Researcher: A tryptophan on a loop stands out at this site on the target, a DUF4488 domain-containing protein from Flavobacteriaceae.

The target sequence is: MRNIYILFLLTFLSVPLSAQNSLVHIPASKTLVGIWKQTGVTNPRTGEIMDVKSGNYKVINADGTYYTFITWGIENPSKDTGIGQYGTYKVTSENTLVENIVQHTVNPMLNGKNSILKFELIDDNTLMMAWSPNTINWVKERWTRLPLSM

The starting minibinder, 92 residues long, is: SEKVEEAKMQLGMASSPESLLVFAIMLLRNADDPEYGGFSRDEIEEALREVLKSYVKKLAKNADEFVDIAMREADGEIDIDEAMDELEDILQ

Here is the predicted structure of the unmutated complex.
Amino acid sequence: MRNIYILFLLTFLSVPLSAQNSLVHIPASKTLVGIWKQTGVTNPRTGEIMDVKSGNYKVINADGTYYTFITWGIENPSKDTGIGQYGTYKVTSENTLVENIVQHTVNPMLNGKNSILKFELIDDNTLMMAWSPNTINWVKERWTRLPLSM
Amino acid sequence: SEKVEEAKMQLGMASSPESLLVFAIMLLRNADDPEYGGFSRDEIEEALREVLKSYVKKLAKNADEFVDIAMREADGEIDIDEAMDELEDILQ
Repeated sequence: MRNIYILFLLTFLSVPLSAQNSLVHIPASKTLVGIWKQTGVTNPRTGEIMDVKSGNYKVINADGTYYTFITWGIENPSKDTGIGQYGTYKVTSENTLVENIVQHTVNPMLNGKNSILKFELIDDNTLMMAWSPNTINWVKERWTRLPLSM
Repeated sequence: SEKVEEAKMQLGMASSPESLLVFAIMLLRNADDPEYGGFSRDEIEEALREVLKSYVKKLAKNADEFVDIAMREADGEIDIDEAMDELEDILQ
């Protein structure tokens, strides 16, 4: 009940809530939520994923927002870090989501547009994503969860 | 041209420099193929250069080298591992 949540919130500041104690944690592997590093891209000759050293990160938030950022100097990160894009997302099936791109720093023509992505959580810390600008050619990427406690 | 603008839209969806390189190579290797949009090599190059101009200043500054890497891989002069190593160097 809503009143239970309000009372629960008021006691949260001083003691763990009883309902939340029974739900000590939800393993990260059960959600898209997290901070993800791009660790693989499609090999254009074989179609298989190849490893990459990248400074490309994606943050997927529980509130339905996301953003990406890029760090330069992969082994020695530079001061030049920039937001790649940000917006909202909605999961539309067990393996698809739609991003509404609020702002795309690289290509402002994408502002306000939707991007459909296929996804698969391979294991607790590995997310396969695929994007397609034309629904015919799909580019697959491997994203690895940063080892952050949830 | 309308073809160039269409190619820009497609290339600009890439989430990272590495994905941009891969997709650019896919288009270049399949230039003129209707299943890949029917873009000519020249249209792909023009679109890629325009996307790179909008990219973070580091890629925009090295756009000539980025395009050269993509074309040499697409032409078989280097392989994808060599292309990624060269990309890493220009991202330093």

How does the binder meet that tryptophan?

Modeller: Every structure and outcome here is a computed prediction, and none comes from an experiment. The tryptophan is target Trp72, and binder Pro17, Tyr55, Val56, Leu59 and Leu91 gather around it. Helices 1 and 2 cover target Trp131 and Pro133, while helices 2 and 5 lie over a nonpolar patch of target Val41, Pro44, Met50 and Val52.

Researcher: What comes of p.Met13Lys, p.Pro17Leu and p.Asp81Glu together?

Modeller: The prediction is essentially unchanged, so the starting design remains the baseline. In helix 1, Lys13 keeps methionine's contacts with target Trp131 and Pro133 but leaves Leu110. Leu17 rests against target Trp72 as proline does, Glu81 in helix 5 reaches target Met50, and binder Gln10 picks up target Asn134. These shifts may offset one another.

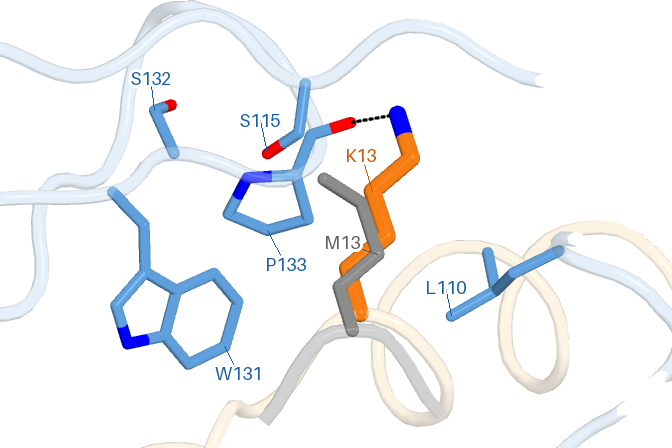
The p.Met13Lys substitution near target Leu110, Trp131 and Pro133, with the old side chain gray, the new one orange and target residues blue. The close-ups each come from a single predicted structure, whose polar contacts are dashed; the text counts only contacts that most of the models share.

Researcher: And p.Gly12Leu, in helix 1?

Modeller: It comes out about level, and the baseline stays. Glycine only grazes target His104, Asn107 and Leu110, whereas leucine settles against Asn107. However, binder Met9 loses target Lys113 and binder Met13 loses target Leu110, so the added bulk seems merely to redistribute the packing.

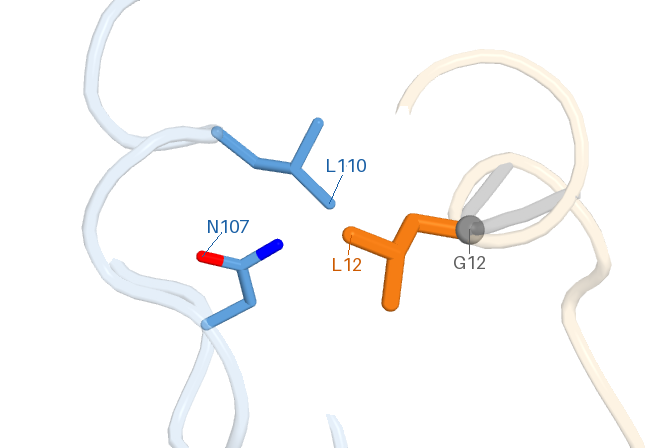
The p.Gly12Leu substitution beside target Asn107 and Leu110.

Researcher: What about p.Met84Phe, in helix 5?

Modeller: That is a predicted gain and becomes the baseline. Methionine touches target Val52, while the phenyl ring lies against Val41 and Met50. A broad, rigid side chain probably covers this nonpolar patch better. Binder Glu88 also forms a salt bridge with target Lys53, which may contribute.

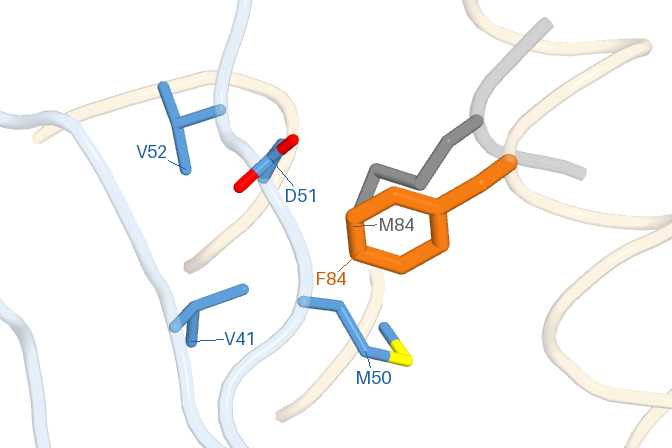
The p.Met84Phe substitution with target Val41, Met50 and Val52.

Researcher: How does p.Ile78Val, in a binder loop, fare?

Modeller: It brings a predicted loss, so Ile78 stays. Neither side chain has a lasting contact with the target, yet binder Glu88 loses its salt bridge to target Lys53, and binder Lys8 leaves target Met109. Isoleucine's extra carbon may support the binder's own shape, though the contacts offer no direct explanation.

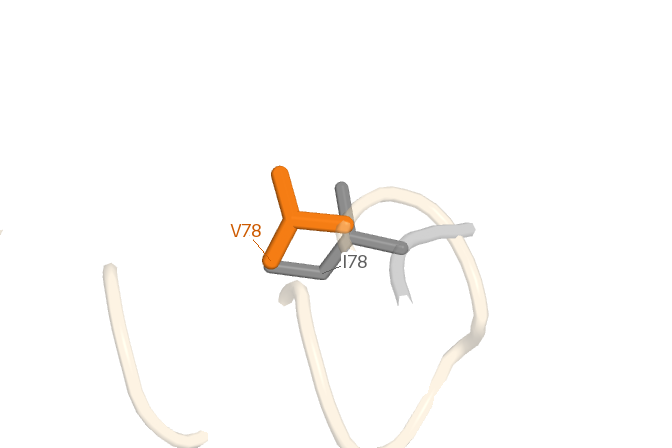
The p.Ile78Val substitution, with no target residue near enough to draw.

Researcher: The next round combines p.Val22Ala, p.Glu35Asp and p.Met71Leu.

Modeller: Together they give a predicted gain, and all are carried forward. Val22 in helix 2 presses on target Val41 and Pro44, which alanine only brushes. In a loop, Asp35 skims target Ile136 and Asn137 as glutamate does, and now Asn134 too. Position 71 in helix 4 holds no steady contact either way. Alanine might relieve crowding, but the round cannot single out a cause.

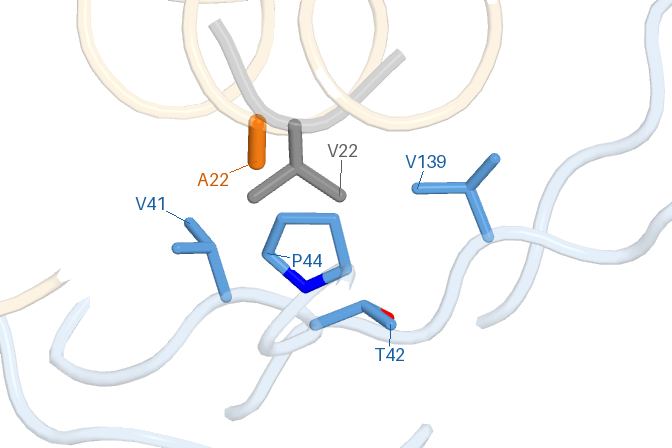
The p.Val22Ala substitution facing target Val41, Thr42 and Pro44.

Researcher: What happens with p.Ala14Ser and p.Glu73Leu?

Modeller: A large predicted loss follows, and neither is kept. Loop residue 14 meets target Trp131 as alanine or serine. In helix 4, Glu73 forms a salt bridge with target Arg45, which uncharged leucine cannot replace. Binder Arg29 also leaves Arg45, and the hydrogen bonds from binder Glu18 to target Ser54 and binder Ser19 to target Gln38 disappear. The broken charge pair is a plausible cause, although Ser14 may share the blame.

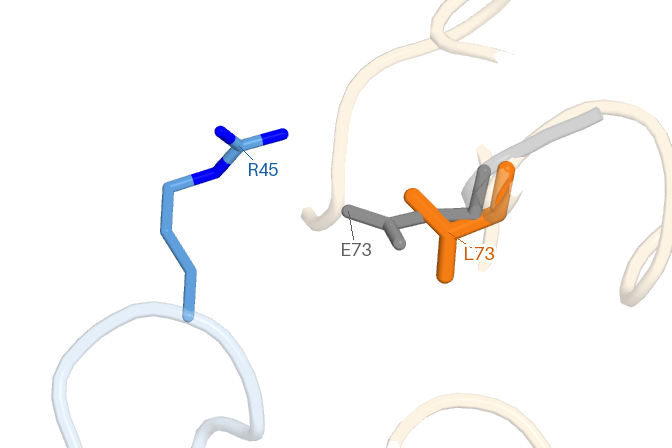
The p.Glu73Leu substitution next to target Arg45.

Researcher: And p.Phe84Leu with p.Gln92Asn?

Modeller: The pair is a predicted loss, leaving the baseline as it is. Phe84 by now spans target Val41, Met50 and Val52, and leucine misses Val41. At the binder's tail, where glutamine makes only glancing contact, Asn92 meets target Gly73 and hydrogen-bonds to the Ile74 backbone. Binder Met26 gains target Pro44, but Ala14, Ser19 and Phe23 lose their respective contacts with target Trp131, Gln38 and Pro133. This fits a preference for the ring at 84, without isolating it.

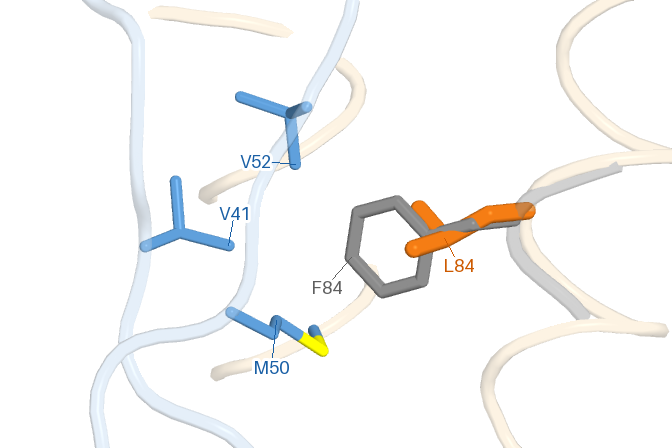
The p.Phe84Leu substitution over target Val41, Met50 and Val52.

Researcher: What do p.Glu18Gln, p.Phe23Leu and p.Glu45Arg do?

Modeller: They produce a predicted gain and form the new baseline. In helix 2, Gln18 still lies along target Val52 and Ser54, but trades glutamate's hydrogen bond to Ser54 for bonds to Asn56 and the Lys53 backbone. An amide can donate hydrogen bonds as well as accept them, which may suit this spot. Meanwhile, binder Ser15 loses its bonds to target Asn56. Leu23 keeps target Trp131 and Pro133 but falls short of Val139 in this model. Binder position 45, in helix 3, has no stable contact before or after. Credit belongs to the set.

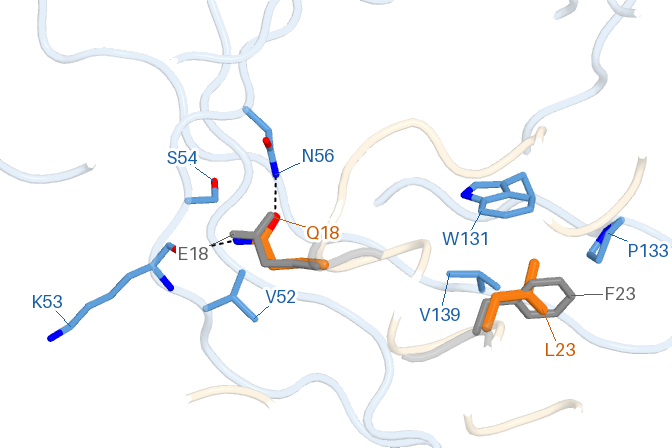
The p.Glu18Gln and p.Phe23Leu substitutions among target Lys53, Ser54, Asn56, Trp131, Pro133 and Val139.

Researcher: How about p.Ile25Phe with p.Leu91Gln?

Modeller: Both are dropped after a predicted loss. Phe25 in helix 2 sits on target Pro44 just as isoleucine does. Gln91 in helix 5 retains leucine's contact with target Trp72 and its backbone hydrogen bond to Gly73, and adds Ile74. The contacts do not explain the result, though a polar amide may suit the tryptophan less, or the ring may crowd Pro44.

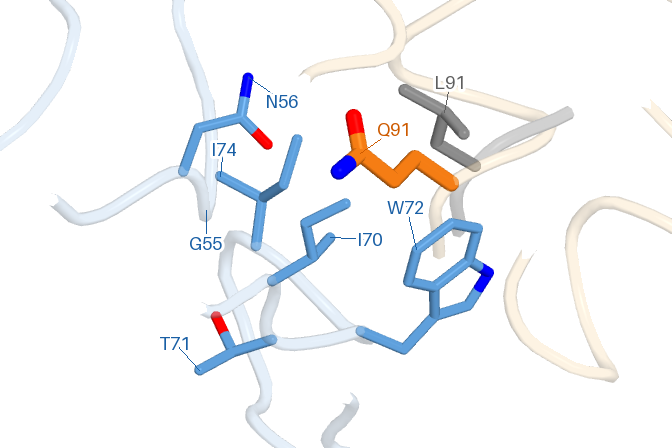
The p.Leu91Gln substitution near target Trp72 and Ile74.

Researcher: What does p.Pro17His do by itself?

Modeller: It causes a large predicted loss, so proline stays. In this baseline Pro17 touches target Ile70, whereas histidine leans on Trp72. New contacts elsewhere, including a hydrogen bond from binder Ser15 to target Gln38, do not compensate. Since leucine is tolerated in the earlier combination, the trouble is more likely histidine's polarity or shape than a strict need for proline at the start of helix 2.

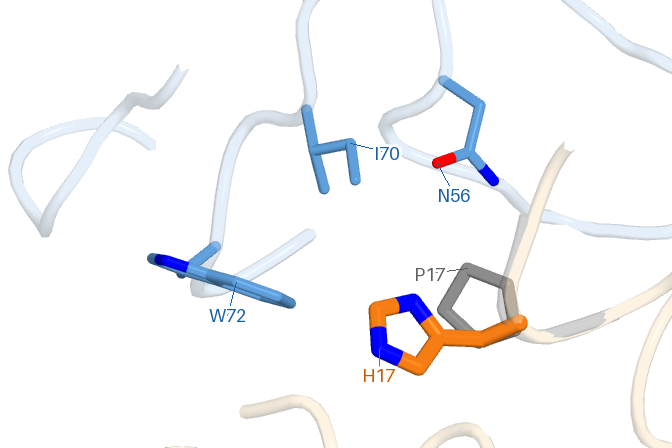
The p.Pro17His substitution with target Asn56, Ile70 and Trp72.

Researcher: And p.Gln10Arg, in helix 1?

Modeller: The predicted loss is large, and Gln10 remains. Glutamine rests on target Pro133 and hydrogen-bonds to Asn134, while arginine touches both without that bond. Binder Lys8, Ser15 and Asp35 gain hydrogen bonds, but Glu73 loses its backbone bond to target Arg45. The shorter, neutral amide appears to fit this target loop better.

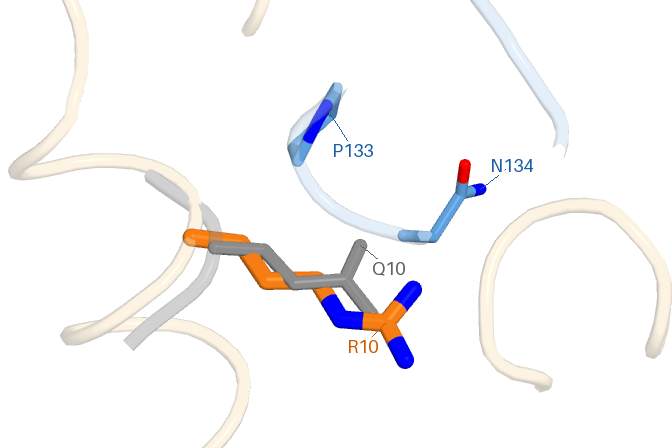
The p.Gln10Arg substitution beside target Pro133 and Asn134.

Researcher: What follows from p.Met9Lys and p.Val56Pro?

Modeller: A predicted gain puts both into the baseline. In helix 1, Met9 lies against target Met109 and Leu110, whereas Lys9 instead hydrogen-bonds through its backbone to Asn107. Pro56 keeps valine's contact with target Trp72 and may stiffen the binder loop there. Either substitution could be responsible.

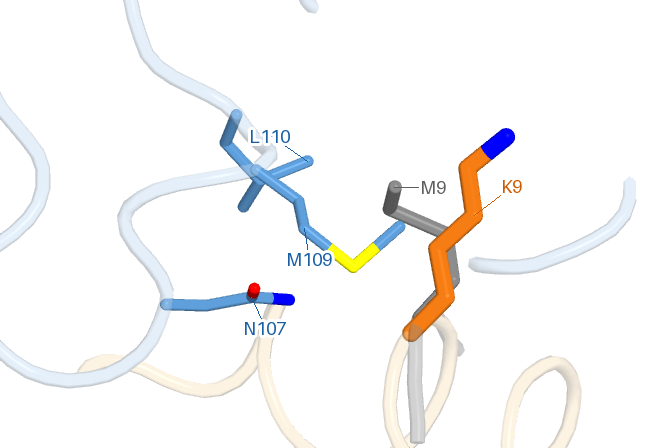
The p.Met9Lys substitution near target Asn107, Met109 and Leu110.

Researcher: How does p.Ser54Asn, in helix 3, compare?

Modeller: It makes no appreciable predicted difference, so serine is retained. Both small polar residues touch target Val106 and hydrogen-bond to its backbone, apparently doing the same job.

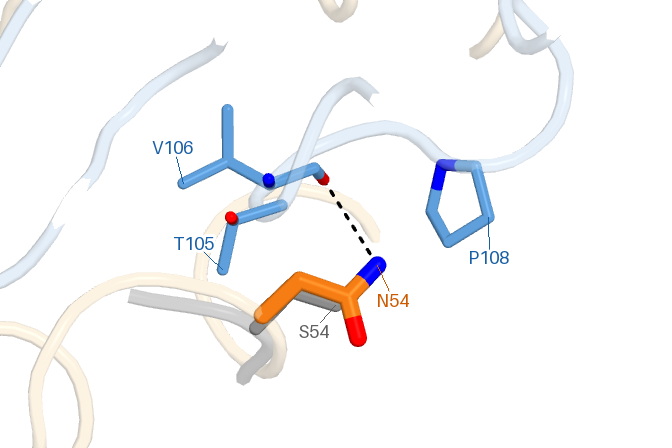
The p.Ser54Asn substitution alongside target Thr105, Val106 and Pro108.

Researcher: What about p.Ala22Ile?

Modeller: That gives a predicted loss, and alanine stays. Ala22 now rests on target Val41, and isoleucine reaches Pro44 as well. Although binder Met26 gains target Asn137, binder Ile25 loses Pro44 and binder Ile80 loses target Asn43. A branched side chain may push its neighbours away, consistent with the earlier gain in the round that removes valine.

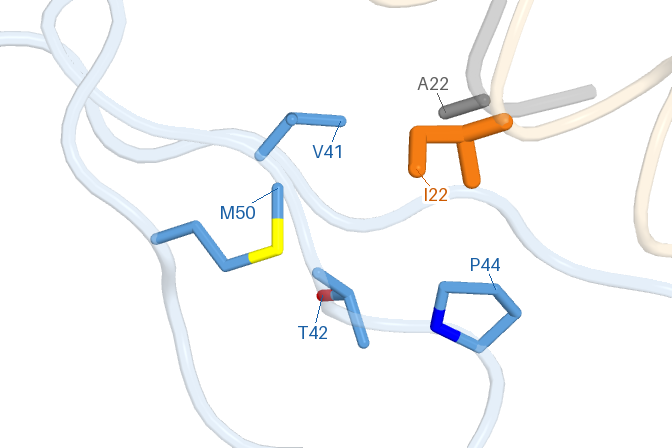
The p.Ala22Ile substitution facing target Val41, Thr42, Pro44 and Met50.

Researcher: And p.Gln18Arg, p.Glu73Gln and p.Gln92Tyr together?

Modeller: They bring a large predicted loss, and none is kept. Arg18 preserves the bond to the target Lys53 backbone but loses the one to Asn56. Gln73 hardly reaches target Arg45, giving up the salt bridge and the backbone hydrogen bond. Tyr92 adds packing against target Trp72, Gly73 and Ile74, while binder Leu91 loses its backbone bond to Gly73. Binder Ala22 and Leu23 also part from target Val41 and Val139, respectively. Losing the charge at 73 is again a suspect, though never tested alone.

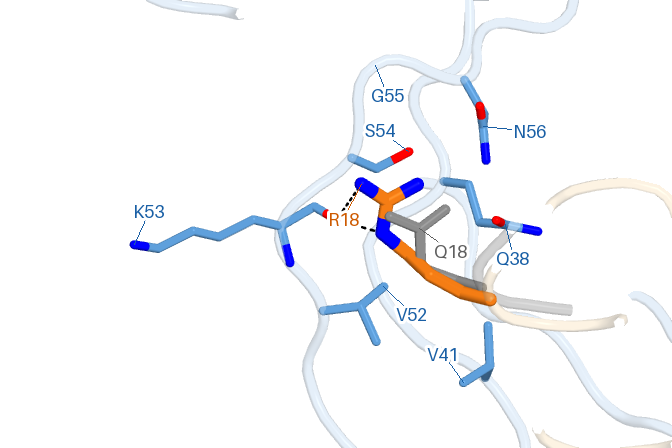
The p.Gln18Arg substitution among target Val52, Lys53, Ser54 and Asn56.

Researcher: Which design is best overall?

Modeller: The current baseline, which is a large predicted gain over the start and has a confidently modelled interface. It carries p.Met9Lys, p.Glu18Gln, p.Val22Ala, p.Phe23Leu, p.Glu35Asp, p.Glu45Arg, p.Val56Pro, p.Met71Leu and p.Met84Phe.

Its sequence is: SEKVEEAKKQLGMASSPQSLLALAIMLLRNADDPDYGGFSRDEIREALREVLKSYPKKLAKNADEFVDIALREADGEIDIDEAFDELEDILQ

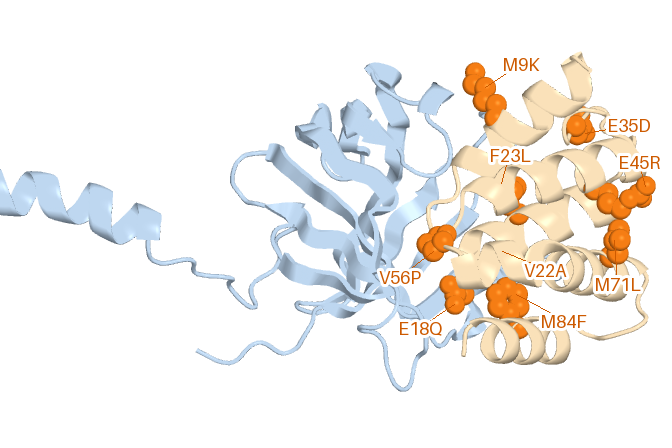
The whole final complex, with the target pale blue, the binder pale orange and side chains that differ from the start as orange spheres.

Researcher: So what does this target want from a binder?

Modeller: The predictions favor an aromatic ring at binder position 84 over target Val41, Met50 and Val52, with a small residue at 22 nearby. They favor nonpolar cover for the tryptophans: binder Pro17, Pro56, Leu59 and Leu91 around target Trp72, and binder Met13, Ala14 and Leu23 on target Trp131.

Among polar residues, they favor glutamine at 10 for target Asn134, while serine or asparagine serves at 54. Combined rounds also point, less firmly, to glutamine at 18 for target Lys53 and Asn56, and glutamate at 73 for target Arg45. They argue against arginine at 10, histidine at 17, isoleucine at 22 and trimming Ile78 to valine, even though that residue has no steady contact with the target.